# Designing a nanobody against a DUF4160 protein

The target is a DUF4160 domain-containing protein from Castellaniella.

Target sequence: MATILRFEGWRVVIYPNDHRPPHVHVIGHDAEAVFWLNCPHGPPEPARIAGLAHHTLSRIRKRLEAHAHLLCLHWSMTHDDL

Starting nanobody, numbered sequentially along the chain: QVQLQESGGGVVGPGGSLRLACAFSGRLPSDSVLAWFRQTPGEERDFVAAIPWSGDRPSYGDFVEGRFTITRDNAKNTVNLQMNFLKPEDTADYYCAALLFGKNGSGLLYWGQGTQVTVSS

This is the structural model for those sequences.
């Protein structure tokens, strides 16, 4: 699946084989986090984090929140048959 | 149930402009997301643009490159796509979509029937 967002060296990705609840993978050079989207209202919530500083998580969370509707749309497009 | 009807498709020369409209029949909850997608034969639908039904932050696919603008008119129950500087690769069926949510965060996409855009010399 294509990258939905890019920012500050991070890529936000939705995998077609992942299961509910709606979530995204945030992939960096040496790190990865998973956030539940909590569609439709958010806020996105860390589900799995490893080795990330609080300030980095805060920036990621804010960026995901700003695009939450887009991310929820892509989750539905990827996992709901049309 | 929401029904969607696209209009405004047609034939235009390279560099031209078109304005697509999507009319919704039925109630759209405030947390709905409205979008445009496009599709060429034999390919998957590509994301073009999206806008929340209550809010003003649109999103665009990378290929848009600032050429398209999505807007909504809640009073007229419509979402529009202004398409400028059209290229032959923009030729496709354009579909309007609405994403509505259930209580557990599950979404359901509703689709229009599509409107053809053809960019040719």
């Amino acid at each position: 699946m294509a990258t939905i967002l890019r920012f500050e060296g991070w890529r936000v990705v939705i995998y077609p084989n992942d299961h509910r609840p709606p979530h995204v993978h945030v992939i960096g050079h040496d790190a990865e986090a998973v956030f539940w989207l909590n569609c439709p209202h958010g806020p996105p919530e860390p589900a799995r984090i490893a080795g990330l500083a609080h300030h980095t998580l805060s920036r990621i969370r804010k960026r995901l929140e700003a695009h939450a509707h887009l991310l929820c749309l892509h989750w539905s497009m990827t996992h709901d048959d049309l | 149930q929401v029904q969607l009807q696209e209009s405004g498709g047609g034939v235009v020369g390279p560099g031209g402009s078109l304005r697509l409209a999507c009319a919704f029949s039925g109630r759209l909850p405030s947390d709905s997301v409205l979008a445009w997608f496009r599709q060429t034969p034999g390919e998957e639908r590509d994301f073009v643009a999206a806008i929340p039904w209550s809010g003003d932050r649109p999103s665009y696919g990378d290929f848009v490159e600032g050429r398209f603008t999505i807007t909504r008119d809640n009073a007229k129950n419509t979402v529009n796509l202004q398409m400028n500087f059209l290229k032959p690769e923009d030729t496709a069926d354009y579909y309007c979509a609405a994403l509505l949510f259930g209580k557990n965060g599950s979404g359901l996409l509703y689709w229009g029937q599509g409107t053809q855009v053809t960019v040719s010399s």

None of these binders has been made or tested, so every structure and outcome here is a prediction.

## CDR3 and CDR1 at the target surface

What do the replacements F101A/G107L/L109Y do to the nanobody? The variant ranks far lower than the parent sequence, the best design so far, and has no reliable pose. In the parent, Phe101 rests against the target's Cys39, Pro40 and Cys72, Gly107 grazes Ser76 and Asp80, and Leu109 lies on Met77. Losing the aromatic ring may leave a gap, while the larger side chains may crowd CDR3.

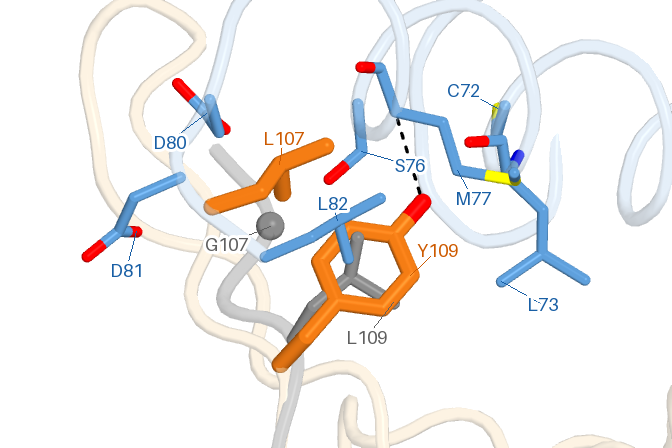
L109Y and G107L near the target's Ser76, Met77 and Asp80, with old side chains gray, new ones orange and target residues blue. Here and below, any dashes link polar atoms that lie close in one sampled model; the text follows the consensus of the predictions, so the two can differ.

How does D31E/L99H compare? It ranks lower, and its placement is uncertain. The binder's Asp31 sits against the target's Pro40 and hydrogen-bonds to His41, while Leu99 meets Leu73 and Ser76. Glutamate keeps the charge but may overreach, and polar histidine may be a poor neighbor for Leu73.

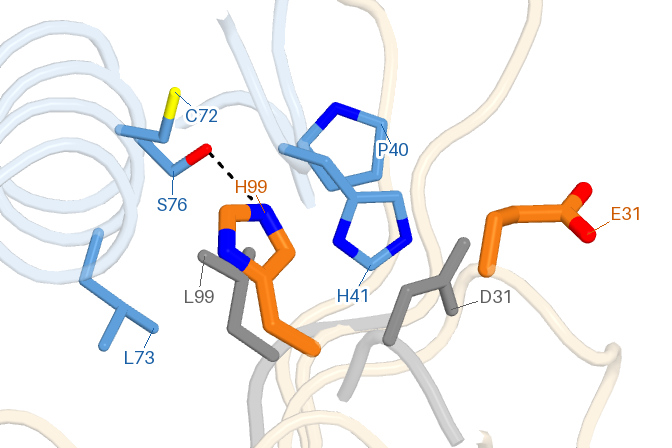
L99H and D31E with the target's Pro40, His41, Leu73 and Ser76.

What about D31H/V33D, both in CDR1? This pair ranks far lower and yields no trustworthy complex. It removes the acid that bonds to the target's His41 and puts a charge where Val33 lies against His69. Burying an aspartate could be costly, though the two effects cannot be separated.

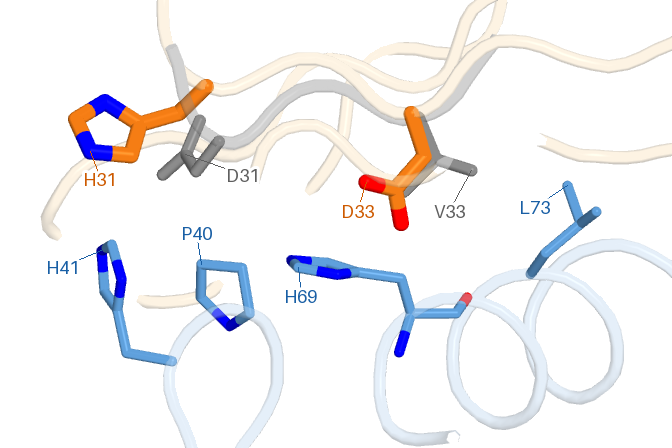
D31H and V33D, overlaid on the parent's pose, near the target's Pro40, His41 and His69.

## The CDR3 loop and position 59 of CDR2

What follows from G105M/S106W/G107K? The design ranks far lower, with no dependable pose. In the parent, the two glycines only brush the target, and Ser106 between them hydrogen-bonds to its Arg20. Glycine permits backbone angles that other residues resist, so this much bulk may distort the loop.

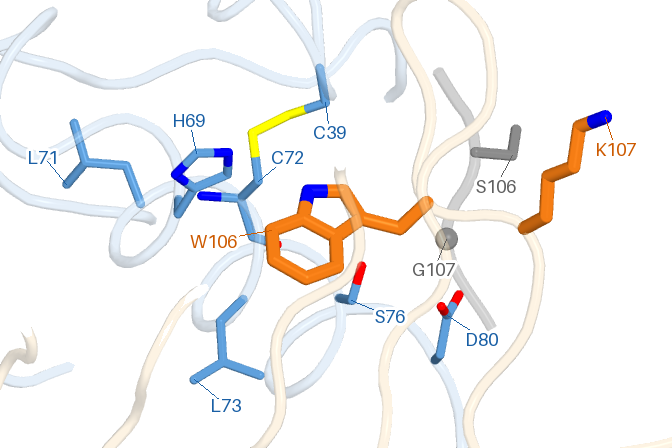
S106W and G107K, overlaid on the parent's pose, near the target's Cys72, Ser76 and Asp80.

How does the binder take S59Y/L99Y/G105W? It ranks far lower and cannot be placed with confidence. Ser59 originally touches the target's Leu70, Leu99 meets Leu73 and Ser76, and Gly105 skims Pro22 and Cys39. Large rings at all these sites may be more than the interface can hold.

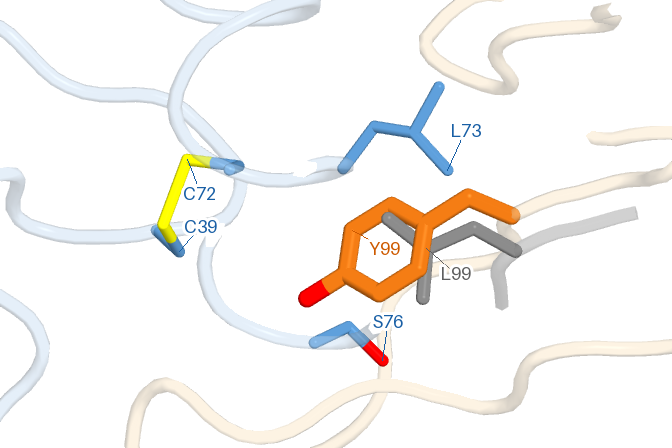
L99Y beside the target's Cys72, Leu73 and Ser76.

Where does D31E/S59M/G105L land? This variant also ranks far lower, its binding mode unresolved. Methionine could in principle suit the target's Leu70, but it arrives with a longer acid at the His41 contact and a leucine in place of a loop glycine. The cause stays open.

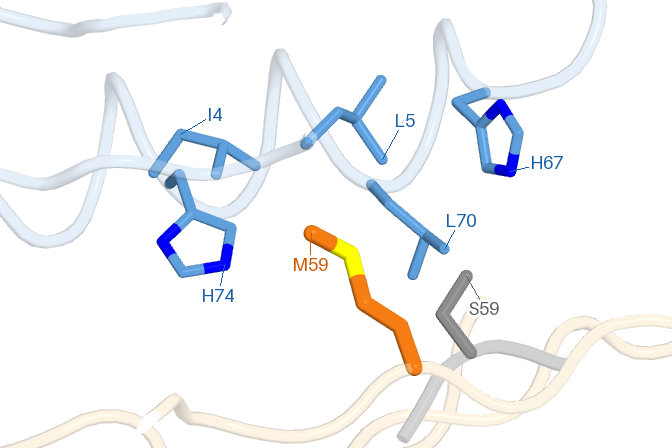
S59M near the target's His67, Leu70 and His74.

What happens with G105I/G107T? The result ranks far lower, again without a credible pose. Both of these CDR3 glycines, which lightly touch the target, become residues that branch close to the backbone. That may restrict the shapes the loop can take beside the target's Cys39 and Ser76.

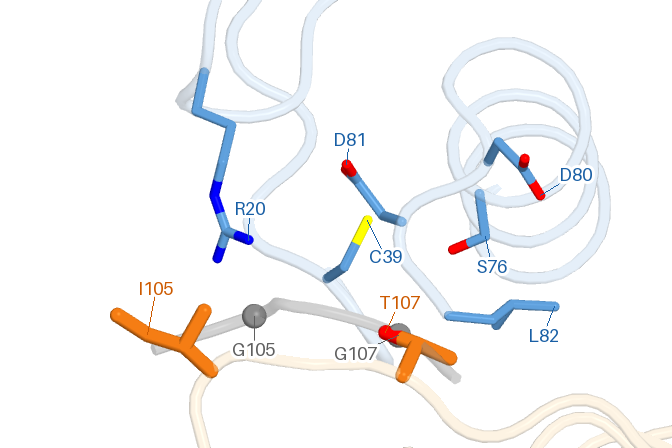
G107T and G105I with the target's Cys39, Ser76 and Asp80.

And S59I/G107Y? The pair ranks far lower, and no clear complex emerges. Isoleucine replaces the serine next to the target's Leu70, and tyrosine replaces the glycine by Ser76 and Asp80. Every larger residue tried at 107 so far accompanies a steep drop, which suggests limited room, although none is tried alone.

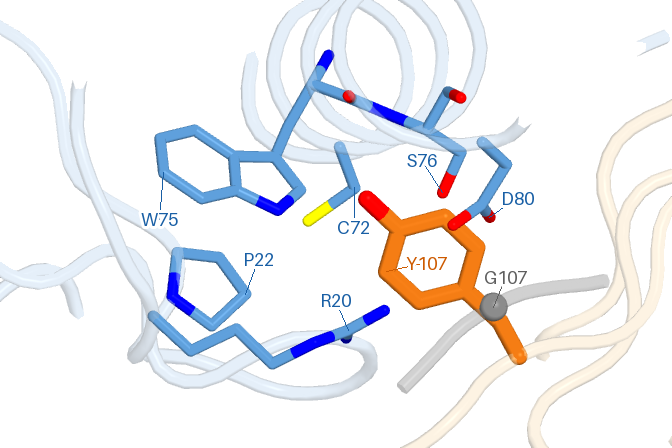
G107Y, overlaid on the parent's pose, near the target's Trp75, Ser76 and Asp80.

What is the effect of L99W/F101W/L109W? The variant ranks lower, with a doubtful pose. The original side chains already cover the target's Pro40, Cys72, Leu73 and Met77. Tryptophan offers more nonpolar surface, but presumably not in a shape that fits here. The starting nanobody remains the parent sequence.

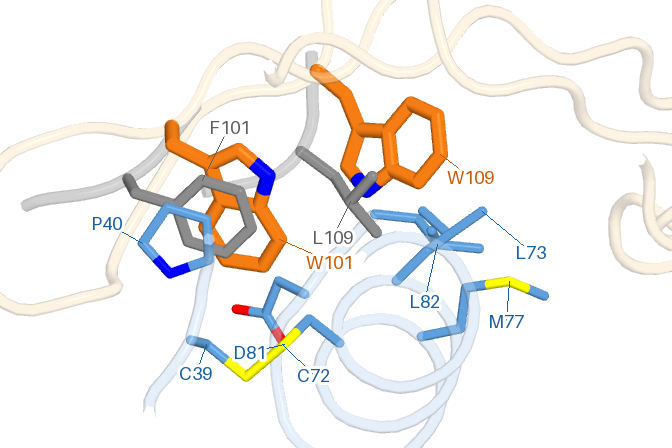
F101W and L109W with the target's Pro40, Cys72 and Met77.

## The rim of the interface and the helix face

How does G55R/L108R fare? It ranks higher and becomes the parent sequence. Neither position, in CDR2 and CDR3 respectively, holds a steady contact before or after, and Phe101 even loses touch with the target's Cys72, so the contacts do not explain the gain. One possibility is that Arg108 suits the target's nearby acidic tail, which includes Asp80.

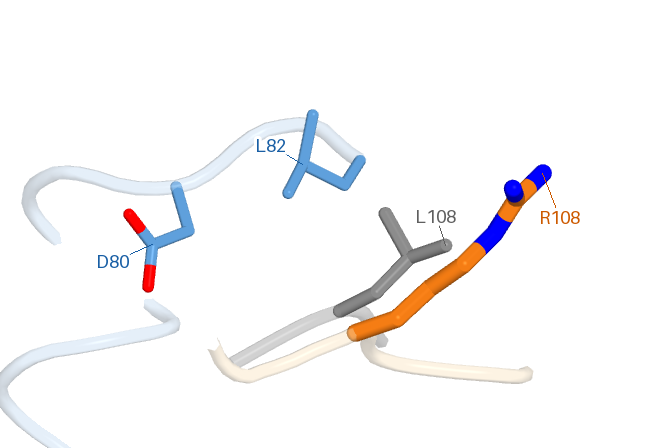
L108R near the target's Asp80 and Leu82.

What does S59G/S106Y/R108H change? The design ranks lower. Tyr106 now leans on the target's Arg20, His108 reaches Leu82, and the binder's Arg57 engages Ala66. However, Gly59 gives up both the hydrogen bond that serine makes to His67 in this parent and its contact with Leu70. That loss, or the removal of the charge at 108, may outweigh the additions.

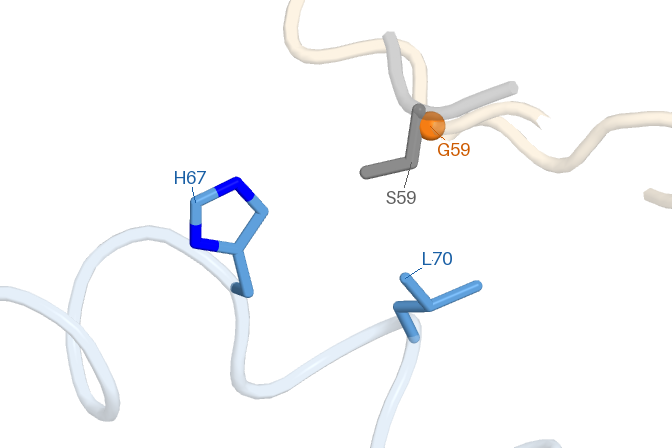
S59G beside the target's His67 and Leu70.

How does L99W/F101W/G105R turn out? It ranks far lower. Trp99 keeps leucine's contacts with the target's Cys72, Leu73 and Ser76 and extends to Cys39 and Pro40, where Trp101 also sits. Arg105 finds no stable partner, and the binder's Asp31 slips off Pro40. The two tryptophans may be competing for the same patch.

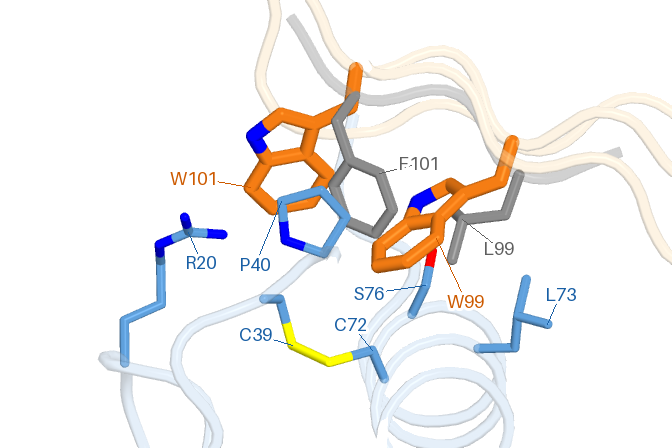
L99W and F101W with the target's Cys39, Pro40, Cys72 and Leu73.

What comes of A35I/G105L/L109R? It ranks about the same, so the parent sequence stays. Ile35 sits more firmly on the target's Leu73, and Leu105 makes no lasting contact. Arg109 keeps Met77 and adds Leu73, hydrogen bonds to Ser76 and a salt bridge to Asp80. The pose shifts, however, and the framework's Phe37 trades Met77 for Leu70 while Phe47 leaves His74. Gains and losses may cancel.

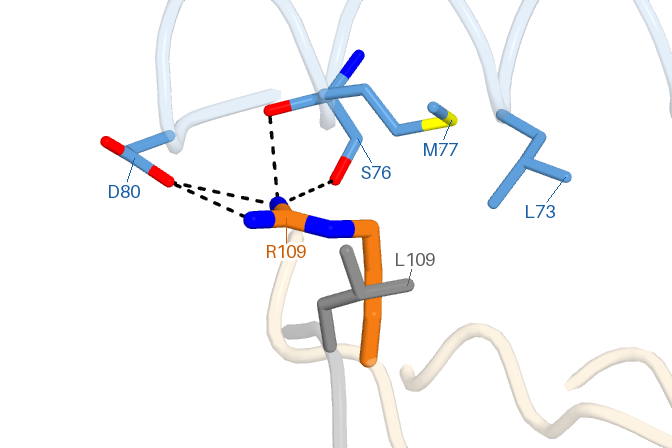
L109R with the target's Leu73, Ser76, Met77 and Asp80.

Where does S59Q/F101W fall? The variant ranks far lower. Gln59 retains the hydrogen bond to the target's His67 and lies against His67, His69 and Leu70, while Trp101 regains Cys72. The only loss is the contact between the binder's Leu99 and the target's Ser76, which hardly explains so large a drop.

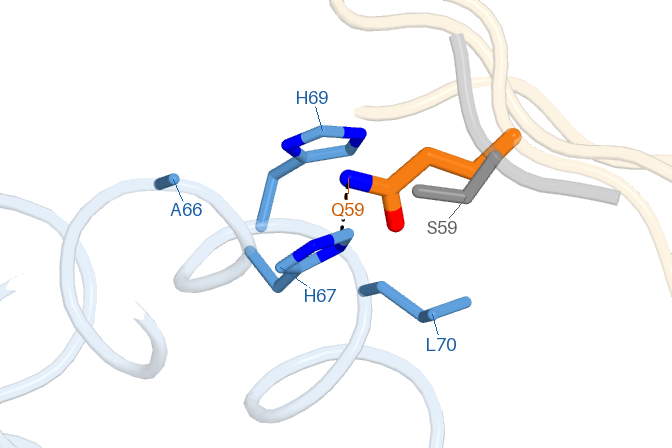
S59Q beside the target's His67, His69 and Leu70.

## CDR3 and the target's C-terminal end

What does P52L/G107S bring? It ranks lower. Leu52 in CDR2 meets the target's His69 as proline does, and Ser107 merely grazes Ser76. Meanwhile the binder's Asp31 loses Pro40 and its Phe101 loses Cys39. Giving up the rigid proline may loosen this side of the interface, though either replacement could be responsible.

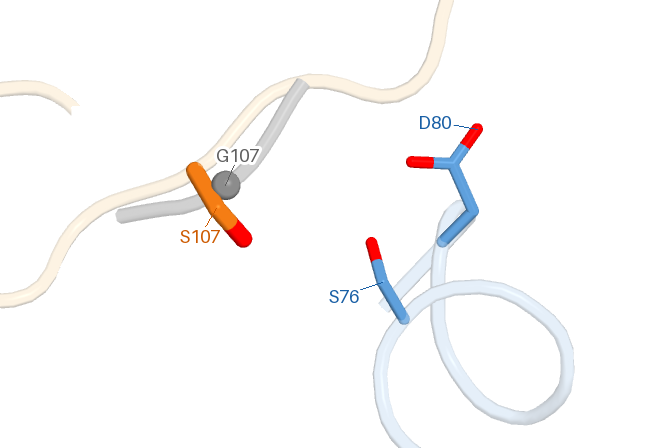
G107S near the target's Ser76 and Asp80.

How does L99A/G107S/L109T compare? This set ranks higher and is carried forward. The pose shifts, and Ala99 makes only light contact where leucine rested on the helix. Ser107 now lies on the target's Ser76 and hydrogen-bonds to the backbone of His79, while its own backbone pairs with Asp81 and Leu82. Thr109 keeps the Met77 contact and adds hydrogen bonds to Ser76 and the Met77 backbone. Phe101 gains Cys72 and Ser76, although Phe37, Phe47 and Ser59 each give up some contact.

The last turn of a helix exposes backbone carbonyls, which are natural partners for small hydroxyl side chains. Since Ser107 forms none of these bonds in the previous round, the smaller residues at 99 and 109 may be what lets the loop settle.

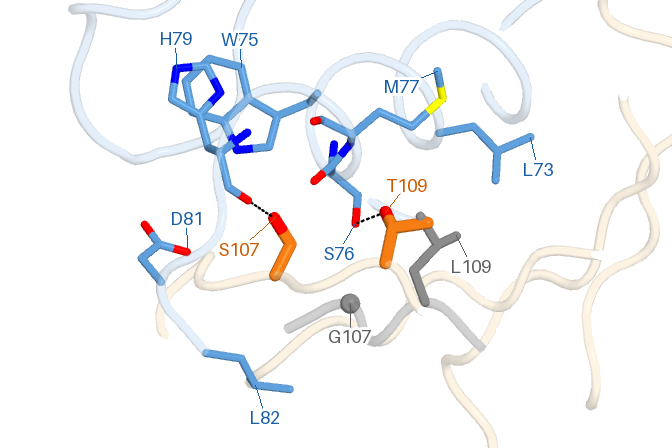
L109T and G107S with the target's Ser76, Met77, His79, Asp81 and Leu82.

What happens when this parent receives D31N/S59H/T109Y? It ranks far lower, and the pose becomes unreliable. In the parent, Asp31 touches the target's Pro40 and Ser59 only skims His69, whereas Thr109 is closely bonded to Ser76 and Met77. Tyrosine's hydroxyl lies much farther from the backbone, making 109 a plausible but unproven source of the drop.

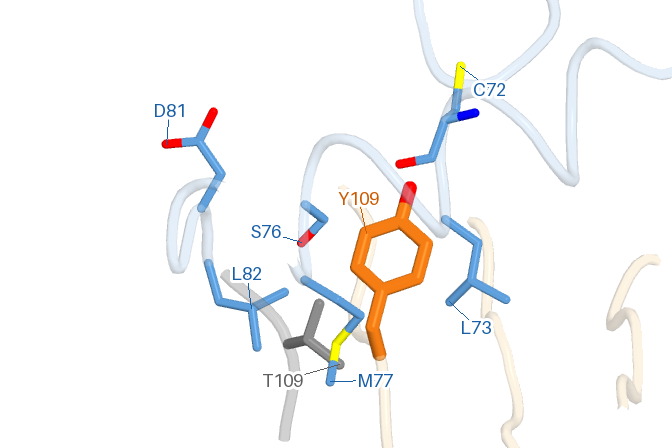
T109Y near the target's Ser76 and Met77.

## CDR1 and CDR2 around the target's His69

What is the outcome of D31S/V33I? The pair ranks higher and is kept. Ser31 preserves the contact with the target's Pro40 without a charge. Val33 reaches only Leu73 in the parent, while Ile33 also spans Pro40 and His69. The extra carbon may fill a small gap between the target's loop and helix, though serine could contribute too.

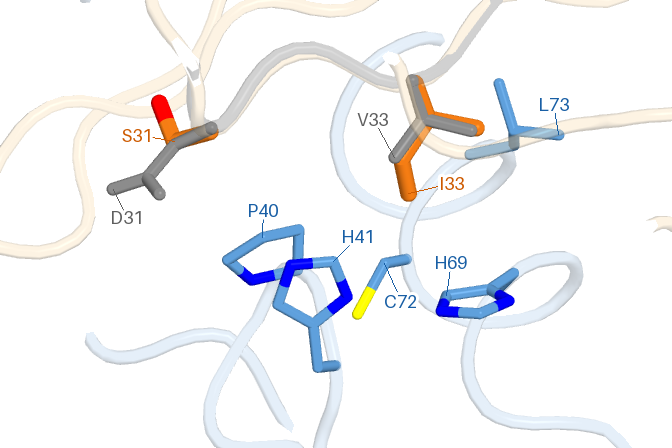
V33I and D31S with the target's Pro40, His69 and Leu73.

How does S30G/A50L/R57T fare? It ranks higher and is adopted. Ala50 only brushes the target's Leu73, but Leu50 settles against His69 and Leu70. Position 30 stays clear of the target, Thr57 skims His69 as arginine does, and the binder's Pro52 loses contact with His41. The added nonpolar packing at 50 is the likeliest reason, but it is not tested separately.

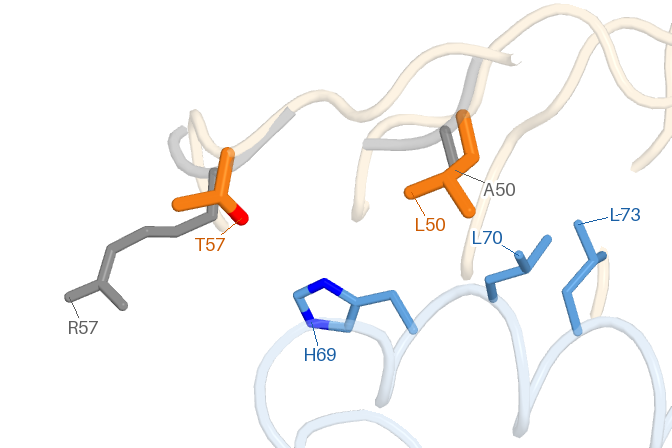
A50L and R57T near the target's His69, Leu70 and Leu73.

## What the target wants from a binder

That last variant is the best overall. It ranks far higher than the starting nanobody, and its interface is predicted with confidence.

Final sequence: QVQLQESGGGVVGPGGSLRLACAFSGRLPGSSILAWFRQTPGEERDFVALIPWSRDTPSYGDFVEGRFTITRDNAKNTVNLQMNFLKPEDTADYYCAAALFGKNGSSRTYWGQGTQVTVSS

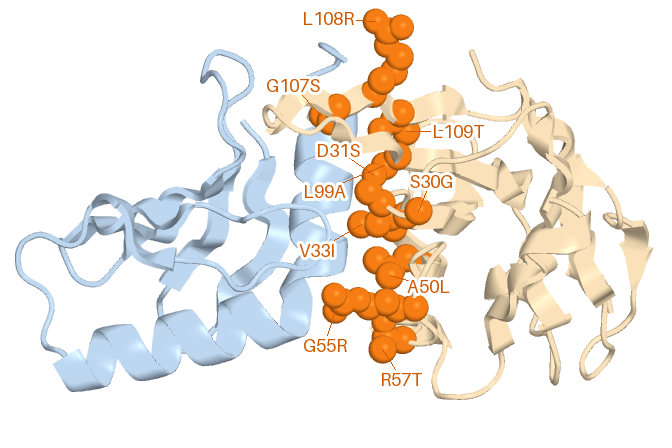
The final complex, with the target pale blue, the binder pale orange and side chains that differ from the start as orange spheres.

The predictions favor a nonpolar cover for the target's helix. The binder's Ile33, Leu50 and Pro52 surround His69, while Ala35 and the framework's Phe37, Phe47 and Trp111 together cover Leu70, Leu73 and Met77. Phe101 links the target's Cys39 and Pro40 to the helix, and a small Ser31 also meets Pro40.

At the end of the helix and along the tail, they favor short hydrogen-bonding side chains, Ser107 and Thr109, together with a small Ala99. The arginines have partners in the final model: Arg108 forms a salt bridge with the target's Asp80, and Arg55 lies against His41. The binder's Asn104 hydrogen-bonds to Arg20, and its Leu100 and Ser106 touch Leu82.

The predictions argue against aromatic residues at 99 or 109, anything larger than serine at 107, and replacing Phe101 or Ser59. Because every round combines replacements, these are patterns across variants and leave individual effects uncertain. Extra bulk often ranks lower even when it adds contacts, so the preference appears to be for modest side chains that fit closely.